Client: What is the starting design, and how does it sit on its target?

Consultant: It is a nanobody against a BolA family transcriptional regulator. Every structure and outcome here is a computed prediction rather than a measurement, and residues are numbered sequentially along each chain.

Target: MNADTIRELIQSGLPGADVRVLGDDGAHFEAVVIAPQFTGRSLVQRHQQVYACLGERMRAEIHALQLRTLSPEEVHKPS

Starting nanobody: QVQLVESGGGLVQAGGSLRLSCAASGYPFSSLTMGWYRQAPGKERELVAGILSFSGTTYYADSVKGRFTISRDNAKNTVYLQMNSLKPEDTAVYYCAALAFSLNLRNYWGQGTQVTVSS

Co-folded model of the target and the binder:
Amino acid sequence: MNADTIRELIQSGLPGADVRVLGDDGAHFEAVVIAPQFTGRSLVQRHQQVYACLGERMRAEIHALQLRTLSPEEVHKPS
Amino acid sequence: QVQLVESGGGLVQAGGSLRLSCAASGYPFSSLTMGWYRQAPGKERELVAGILSFSGTTYYADSVKGRFTISRDNAKNTVYLQMNSLKPEDTAVYYCAALAFSLNLRNYWGQGTQVTVSS
């Protein structure tokens, strides 16, 4: 499993989102997801949406995935 | 690091149009998520419009939807805000904002350009 695969899965599952993923050891990943689908959703709901993009087998692997999720309205908030 | 320079502000009559420009430097422009915010005296700064870096997805405040259009020209490292059907309540200082889209998200702001809409 590599970062580009994770990025593509999330991008495919959240049309119109911007996604960046890093994971140089193939086991611990960090992702930033900016998606219009996140507007009005809780952090838990957003994370569940991201995990749904990754499929069943990846849920065991993705417990090492750190997520930062933003709606477009949150992108430029002051400090 | 990232420098943002706004231009295009001014005085315009209600119903008129203006186009704001924001030139960015100091970071790969195609990786900047760009936006426009505005602040009227005594009010909090509010979102006007934004455009995501990779997807190009645009988003707007309800108060400007259908009247304002955000766009970007990656060849010129510039984001634009086309403001049509201007109203006196659009009067504010307009700020360009940039998010360097990385794992250590960083926001940058321009100095602002004044837009004044007279009735």
């Amino acid at each position: 499993m590599n970062a580009d695969t994770i990025r593509e899965l999330i991008q495919s599952g959240l049309p119109g989102a911007d996604v960046r993923v890093l994971g140089d050891d193939g086991a611990h990943f960090e992702a930033v997801v900016i998606a219009p689908q996140f507007t009005g959703r809780s952090l838990v709901q957003r994370h569940q949406q991201v995990y749904a993009c990754l499929g069943e087998r990846m849920r065991a692997e993705i417990h090492a995935l750190q997520l930062r999720t933003l709606s477009p309205e949150e992108v430029h908030k002051p400090s | 690091q990232v420098q943002l320079v706004e231009s295009g502000g001014g005085l315009v009559q209600a119903g008129g149009s203006l186009r704001l420009s924001c030139a960015a430097s100091g970071y790969p422009f195609s990786s900047l998520t760009m936006g426009w915010y505005r602040q009227a005296p005594g009010k909090e700064r509010e979102l006007v419009a934004g455009i995501l870096s990779f997807s190009g997805t645009t988003y707007y405040a309800d108060s400007v939807k259908g009247r304002f259009t955000i766009s970007r020209d990656n060849a010129k490292n510039t984001v634009y805000l086309q403001m049509n059907s201007l109203k006196p309540e659009d009067t504010a200082v307009y700020y360009c904002a940039a998010l360097a889209f990385s794992l250590n998200l960083r926001n940058y702001w321009g100095q602002g350009t004044q837009v004044t809409v007279s009735s």

The binder's CDR2 hydrogen-bonds to target Gly16 and Asp18. CDR3 lies across the target's strands, with binder Phe101 against target Val32 and Ile34, and binder Leu103 by target Leu22. Framework and loop residues together meet the target's Pro72 to His76 stretch. Each variant is compared with its parent, the best design so far.

Client: What does tryptophan in place of the binder's Leu99 do?

Consultant: It ranks lower. The larger CDR3 side chain keeps target Val75 and reaches Ile34, but target His76 loses a hydrogen bond from binder Asn107 and contact with binder Trp109. The ring may displace its neighbours.

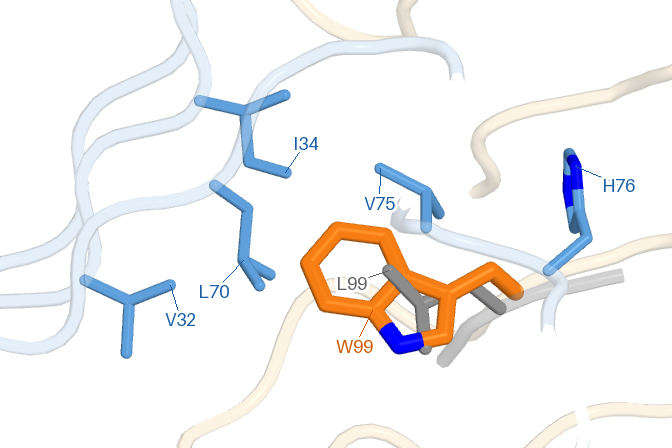
Tryptophan in place of Leu99 near target Ile34, Val75 and His76, with the old side chain gray, the new orange and the target blue. Here and below, any dashes link polar atoms that lie close in one sampled model; the text goes by what most predictions agree on, which may be fewer bonds.

Client: And methionine in place of Leu52, with tyrosine in place of Leu103?

Consultant: That is a poorer predicted binder. Met52 still touches target Asp18 and Ile34. Tyr103 keeps only target Leu22, giving up Glu30, Ala31 and a backbone hydrogen bond to Arg68. Either edit could be responsible.

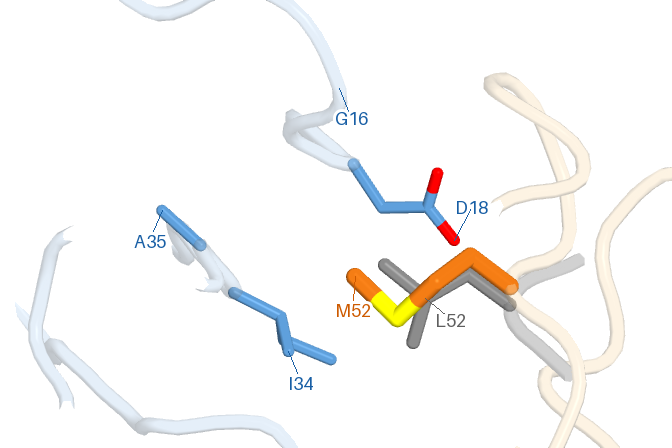
Methionine in place of Leu52, with target Asp18 and Ile34.

Client: Methionine in place of Tyr59, plus tyrosine in place of Phe101?

Consultant: The variant ranks far lower, and no reliable binding arrangement emerges. The pair removes a ring from target Pro72 and adds a hydroxyl near the greasy target Val32 and Ile34, but their effects can't be separated.

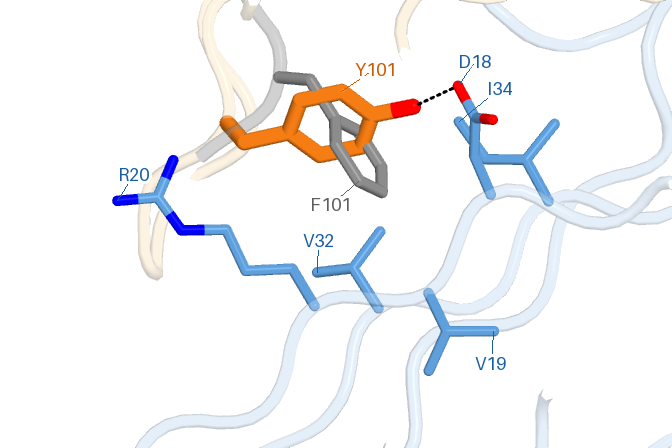
Tyrosine in place of Phe101, with target Asp18, Arg20, Val32 and Ile34.

Client: How about histidine in place of Ser55?

Consultant: It ranks lower. This CDR2 serine hydrogen-bonds to target Asp18 and the Gly16 backbone, whereas histidine merely rests against Gly16. A small hydroxyl seems to suit that spot.

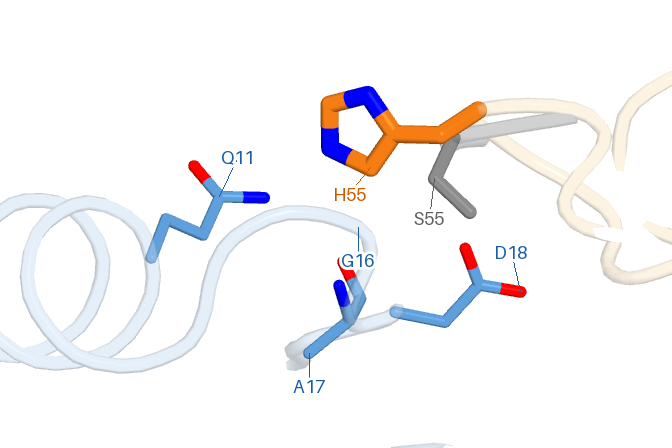
Histidine in place of Ser55, with target Gly16 and Asp18.

Client: What about tyrosine in place of Leu103 by itself?

Consultant: It ranks about level, so the parent stays. Tyrosine trades target Glu30 and Ala31 for Arg20 and Val21, hydrogen-bonding to the Val21 backbone. This suggests the earlier pair suffered from Met52, or from the combination.

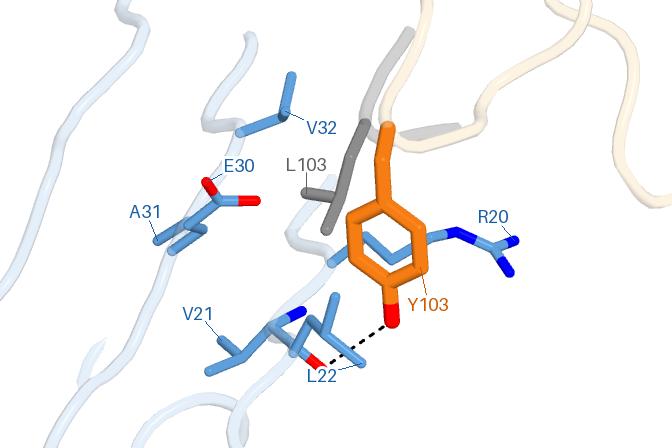
Tyrosine in place of Leu103, with target Arg20, Val21 and Leu22.

Client: Aspartate in place of Ser31, and tryptophan in place of Tyr59?

Consultant: This is a better predicted binder and becomes the parent. Ser31 in CDR1 has no steady contact, while aspartate forms a salt bridge with target Arg20. Trp59 stays on target Pro72, though without tyrosine's hydrogen bond. Either edit may contribute.

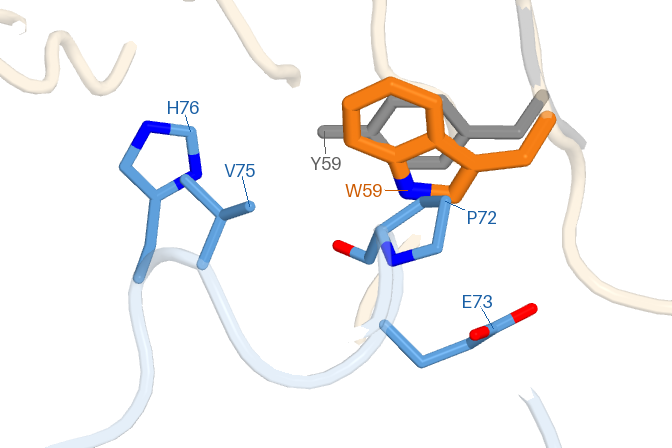
Tryptophan in place of Tyr59, with target Pro72 and Val75.

Client: Tyrosine in place of Leu52, together with glutamate in place of Ser55?

Consultant: That ranks far lower, with no dependable placement on the target. Tyrosine may crowd the space leucine fills by target Ile34, and glutamate would bring a like charge toward target Asp18.

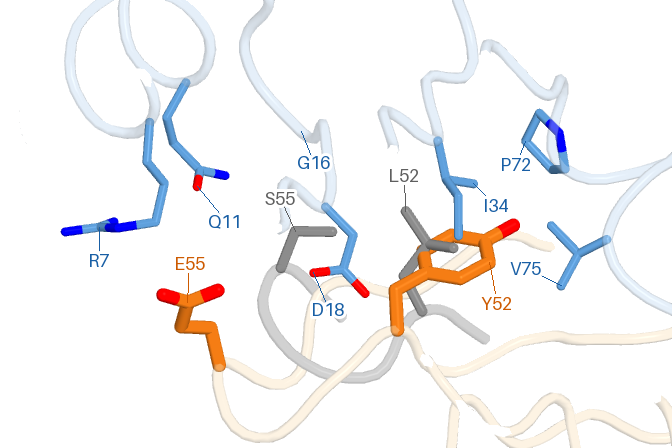
Tyrosine in place of Leu52 and glutamate in place of Ser55, with target Gly16, Asp18 and Ile34.

Client: What does phenylalanine in place of Leu103 give?

Consultant: A better predicted binder, and the new parent. The ring keeps leucine's contacts with target Leu22, Glu30 and Arg68, and adds Arg20, Val21 and Val32. Broader coverage of the strands probably helps. Tyrosine's level result on an earlier parent hints that a hydroxyl offsets the benefit.

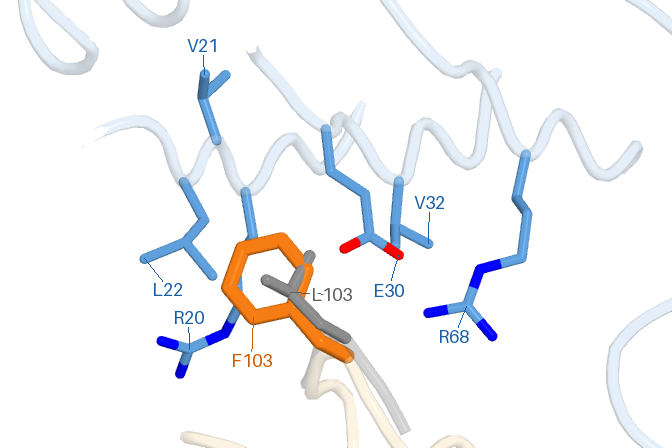
Phenylalanine in place of Leu103, with target Arg20, Leu22, Glu30 and Val32.

Client: Phenylalanine in place of Trp59, isoleucine in place of Leu99 and leucine in place of Phe101?

Consultant: Together they rank far lower. Phe59 loses the hydrogen bond to target Pro72, Ile99 adds target His76, and Leu101 leaves target Val19. Binder Phe103 also slips off target Arg20 and Val21. These modest shifts don't fully explain so large a drop.

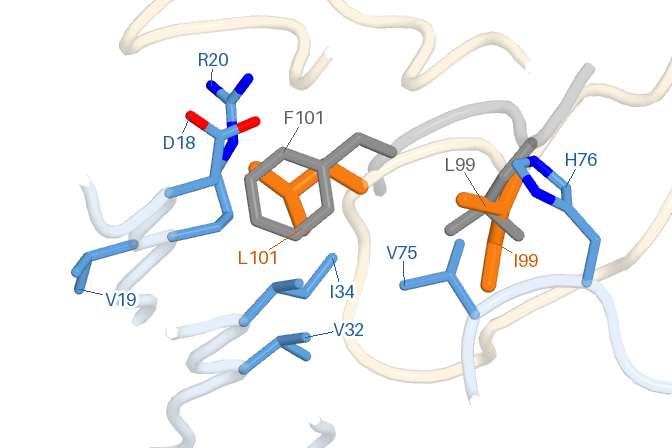
Leucine in place of Phe101 and isoleucine in place of Leu99, with target Val32, Ile34 and Val75.

Client: Valine in place of Thr57, arginine in place of Ser102 and isoleucine in place of Leu105?

Consultant: A far poorer predicted binder, with no trustworthy complex. Valine lacks the hydroxyl for threonine's bond to target Gly16, arginine would sit near target Arg20 and Arg68, and isoleucine reshapes a contact with target Val32. Any could matter.

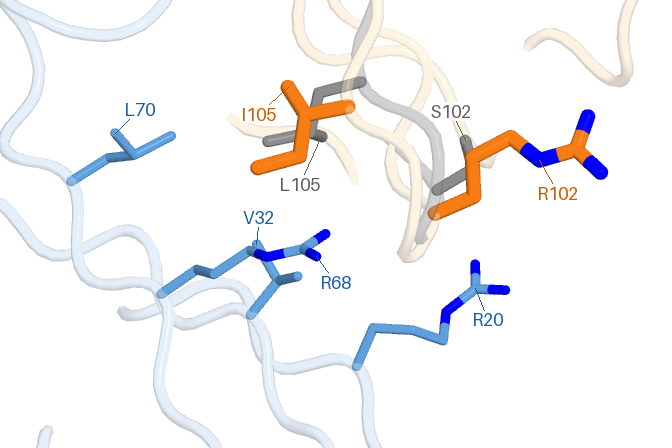
Isoleucine in place of Leu105 and arginine in place of Ser102, with target Arg20, Val32 and Arg68.

Client: Alanine in place of Ser53, with methionine in place of Phe101?

Consultant: The pair ranks higher and is carried forward. Ala53 holds target Asp18 through its backbone alone. Met101 still covers target Asp18, Val32 and Ile34, while binder Phe103 shifts toward target Ala31, Gln66 and Arg68. Flexible methionine may let CDR3 settle, but neither edit is isolated.

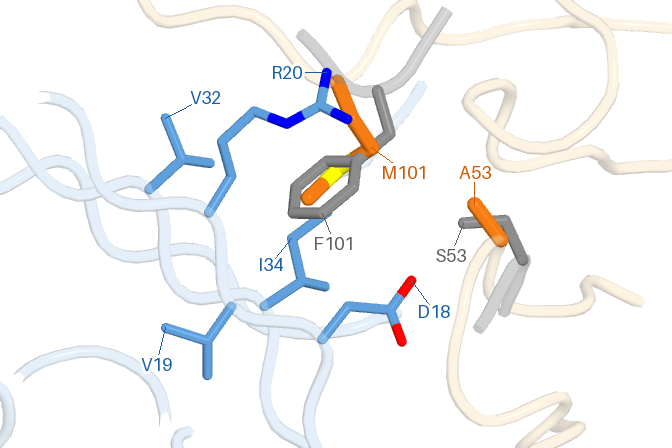
Methionine in place of Phe101 and alanine in place of Ser53, with target Asp18, Val32 and Ile34.

Client: Glutamine in place of Ala53, and aspartate in place of Ser102?

Consultant: This variant ranks lower. Gln53 makes only the same backbone bond, and Asp102 just grazes target Arg20 and Val32. Binder Tyr27 gains a hydrogen bond to target Arg20, while binder Asn107 loses one to target Val75. The contacts give no clear cause.

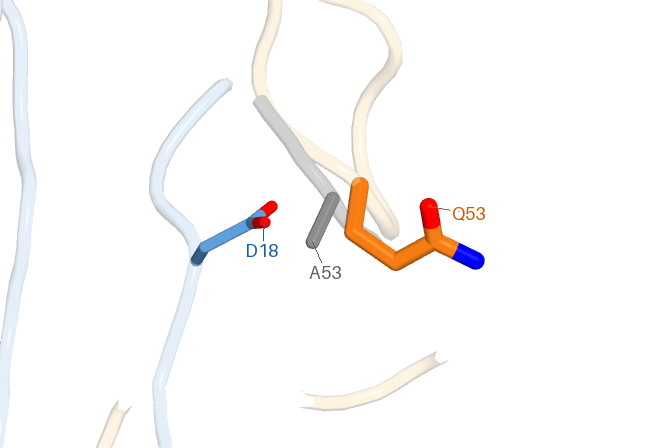
Glutamine in place of Ala53, with target Asp18.

Client: Valine in place of Thr33, aspartate in place of Asn104 and proline in place of Asn107?

Consultant: They make a better predicted binder, which becomes the parent. Val33 keeps threonine's contacts, offering target Val75 a fully nonpolar partner. Pro107 stays against target His76, drops a hydrogen bond to Val75 and may stiffen CDR3. Position 104 has no steady contact either way. The credit belongs to the set.

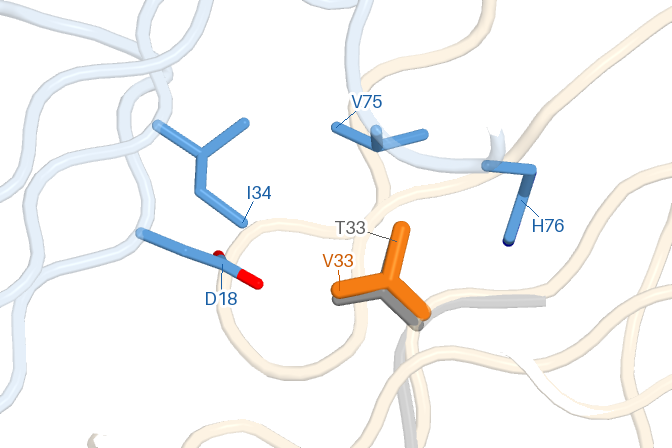
Valine in place of Thr33, with target Val75 and His76.

Client: Tyrosine in place of Trp59, and glutamate in place of Leu99?

Consultant: That ranks lower. Tyr59 hydrogen-bonds to target Pro72 but doesn't reach Val75 as this parent's tryptophan does, and Glu99 puts a charge against that valine. Both plausibly spoil a hydrophobic patch.

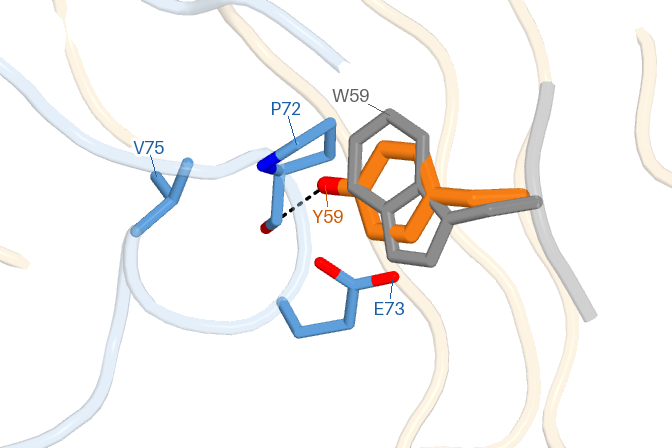
Tyrosine in place of Trp59, with target Pro72 and Val75.

Client: Leucine in place of Trp59, valine in place of Met101 and tyrosine in place of Phe103?

Consultant: The result is a far poorer predicted binder. Leu59 trades target Val75 for Glu73, the short Val101 no longer reaches target Asp18, Val19 or Ile34, and Tyr103 leaves target Arg20, Val21 and Ala31. The combined loss of coverage is the likely cause.

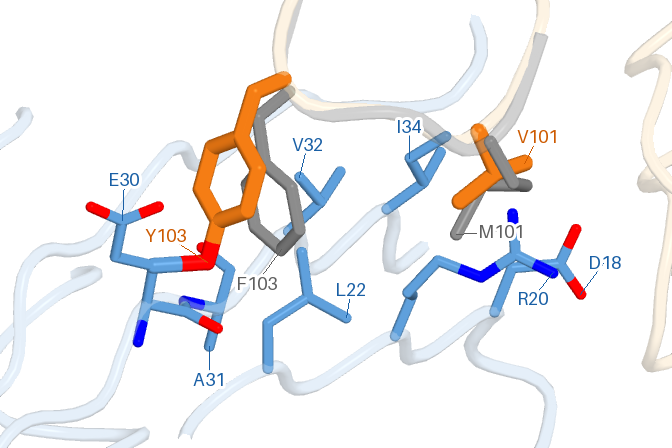
Tyrosine in place of Phe103 and valine in place of Met101, with target Leu22, Glu30, Val32 and Ile34.

Client: Tyrosine in place of Trp59, with glycine in place of Ser102?

Consultant: It ranks far lower. Tyr59 again misses target Val75, and binder Leu105 comes off target Leu70. Position 102 only brushes the target as either residue, so glycine may act by loosening the loop, though that is uncertain.

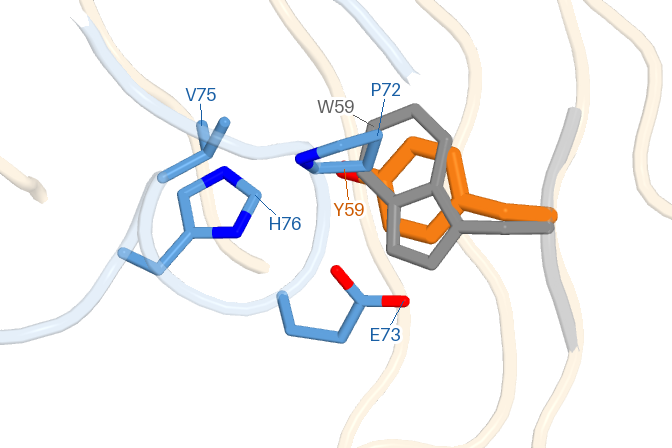
Tyrosine in place of Trp59, with target Pro72, Val75 and His76.

Client: Tyrosine in place of Trp59, with leucine in place of Phe103?

Consultant: Those reversions give a poorer predicted binder. Target Val75 loses its contact with position 59, and Leu103 touches only target Leu22 and Glu30, without the backbone bond to Arg68. This fits the earlier gain from phenylalanine.

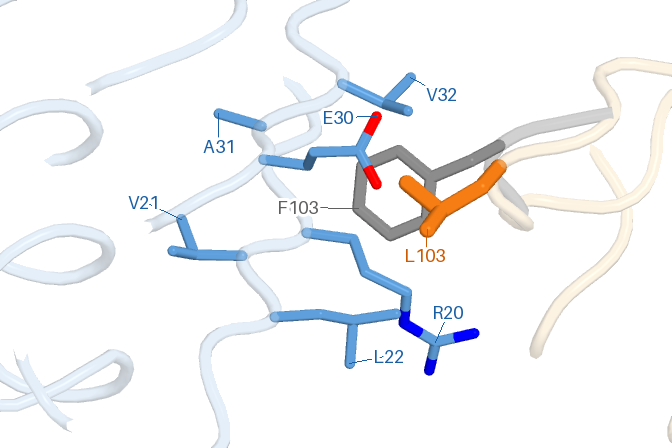
Leucine in place of Phe103, with target Arg20, Leu22, Glu30 and Val32.

Client: Arginine in place of Ser55?

Consultant: It ranks lower. Despite its opposite charge, arginine forms no salt bridge with target Asp18. It lies against target Gly16 and Ala17 and keeps only a backbone bond to Asp18. As with histidine, losing serine's other hydrogen bonds probably explains the drop.

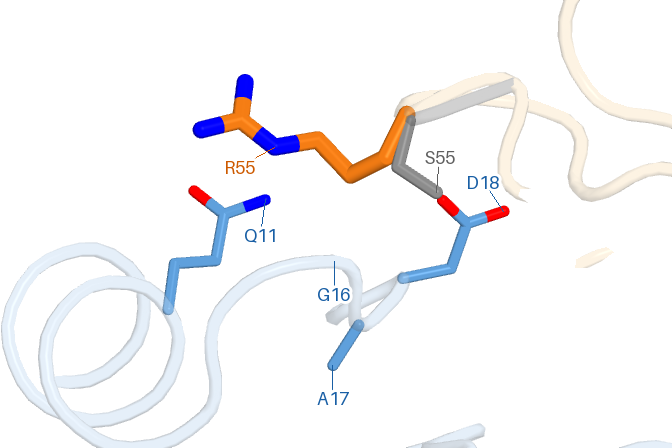
Arginine in place of Ser55, with target Gly16, Ala17 and Asp18.

Client: Histidine in place of Val33?

Consultant: That ranks far lower. Histidine gains a hydrogen bond to target Asp18 and touches Ile34, but abandons Val75, and binder Leu52 loses target Ala17. The polar ring seems to intrude where a compact side chain fits.

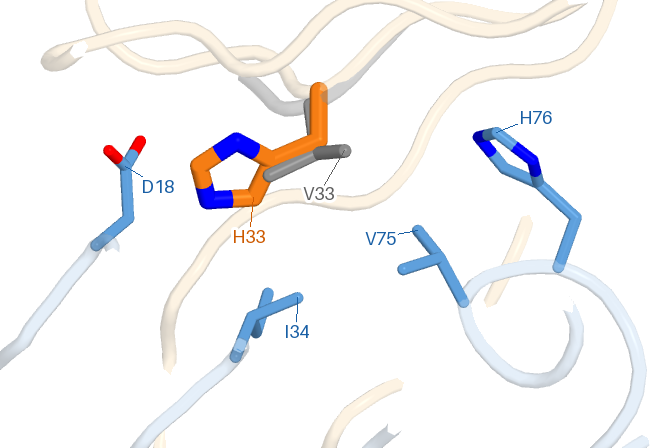
Histidine in place of Val33, with target Asp18, Ile34 and Val75.

Client: Which design is best overall?

Consultant: The parent carrying Asp31, Val33, Ala53, Trp59, Met101, Phe103, Asp104 and Pro107. It ranks far higher than the start, and its interface is confidently predicted.

Final nanobody: QVQLVESGGGLVQAGGSLRLSCAASGYPFSDLVMGWYRQAPGKERELVAGILAFSGTTWYADSVKGRFTISRDNAKNTVYLQMNSLKPEDTAVYYCAALAMSFDLRPYWGQGTQVTVSS

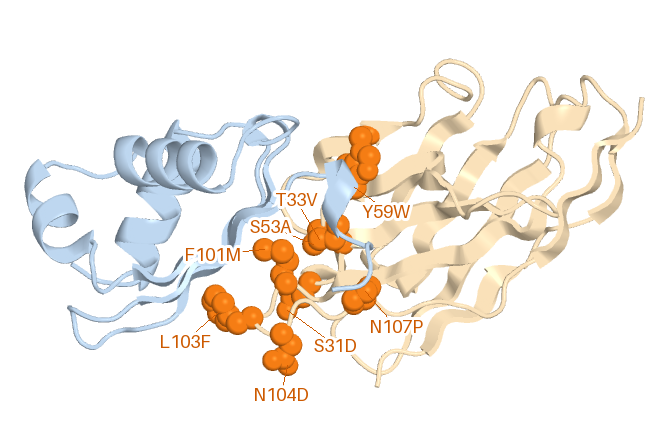
The whole final complex, with the target pale blue, the binder pale orange and side chains that differ from the start as orange spheres.

Client: So what does this target want from a binder?

Consultant: The predictions favor hydrophobic coverage bordered by well-placed polar contacts. On the target's strands, that means phenylalanine at binder position 103 and a long nonpolar side chain such as methionine at 101. Around target Val75, they favor compact Val33, Leu99 and a broad ring such as Trp59. Binder Ser55, Thr57 and the CDR2 backbone hold target Gly16 and Asp18, with Leu52 alongside, while Asp31 pairs with target Arg20. Support for Phe103, Ser55, Leu99 and a compact residue at 33 comes from single edits; the rest is less certain.

They disfavor bulky replacements at binder positions 33, 55 and 99. Grouped edits also caution against shortening 101, shrinking 59, replacing Leu52 or Ser102, and putting charge against target Val75. An added hydrogen bond is not enough when good packing is lost.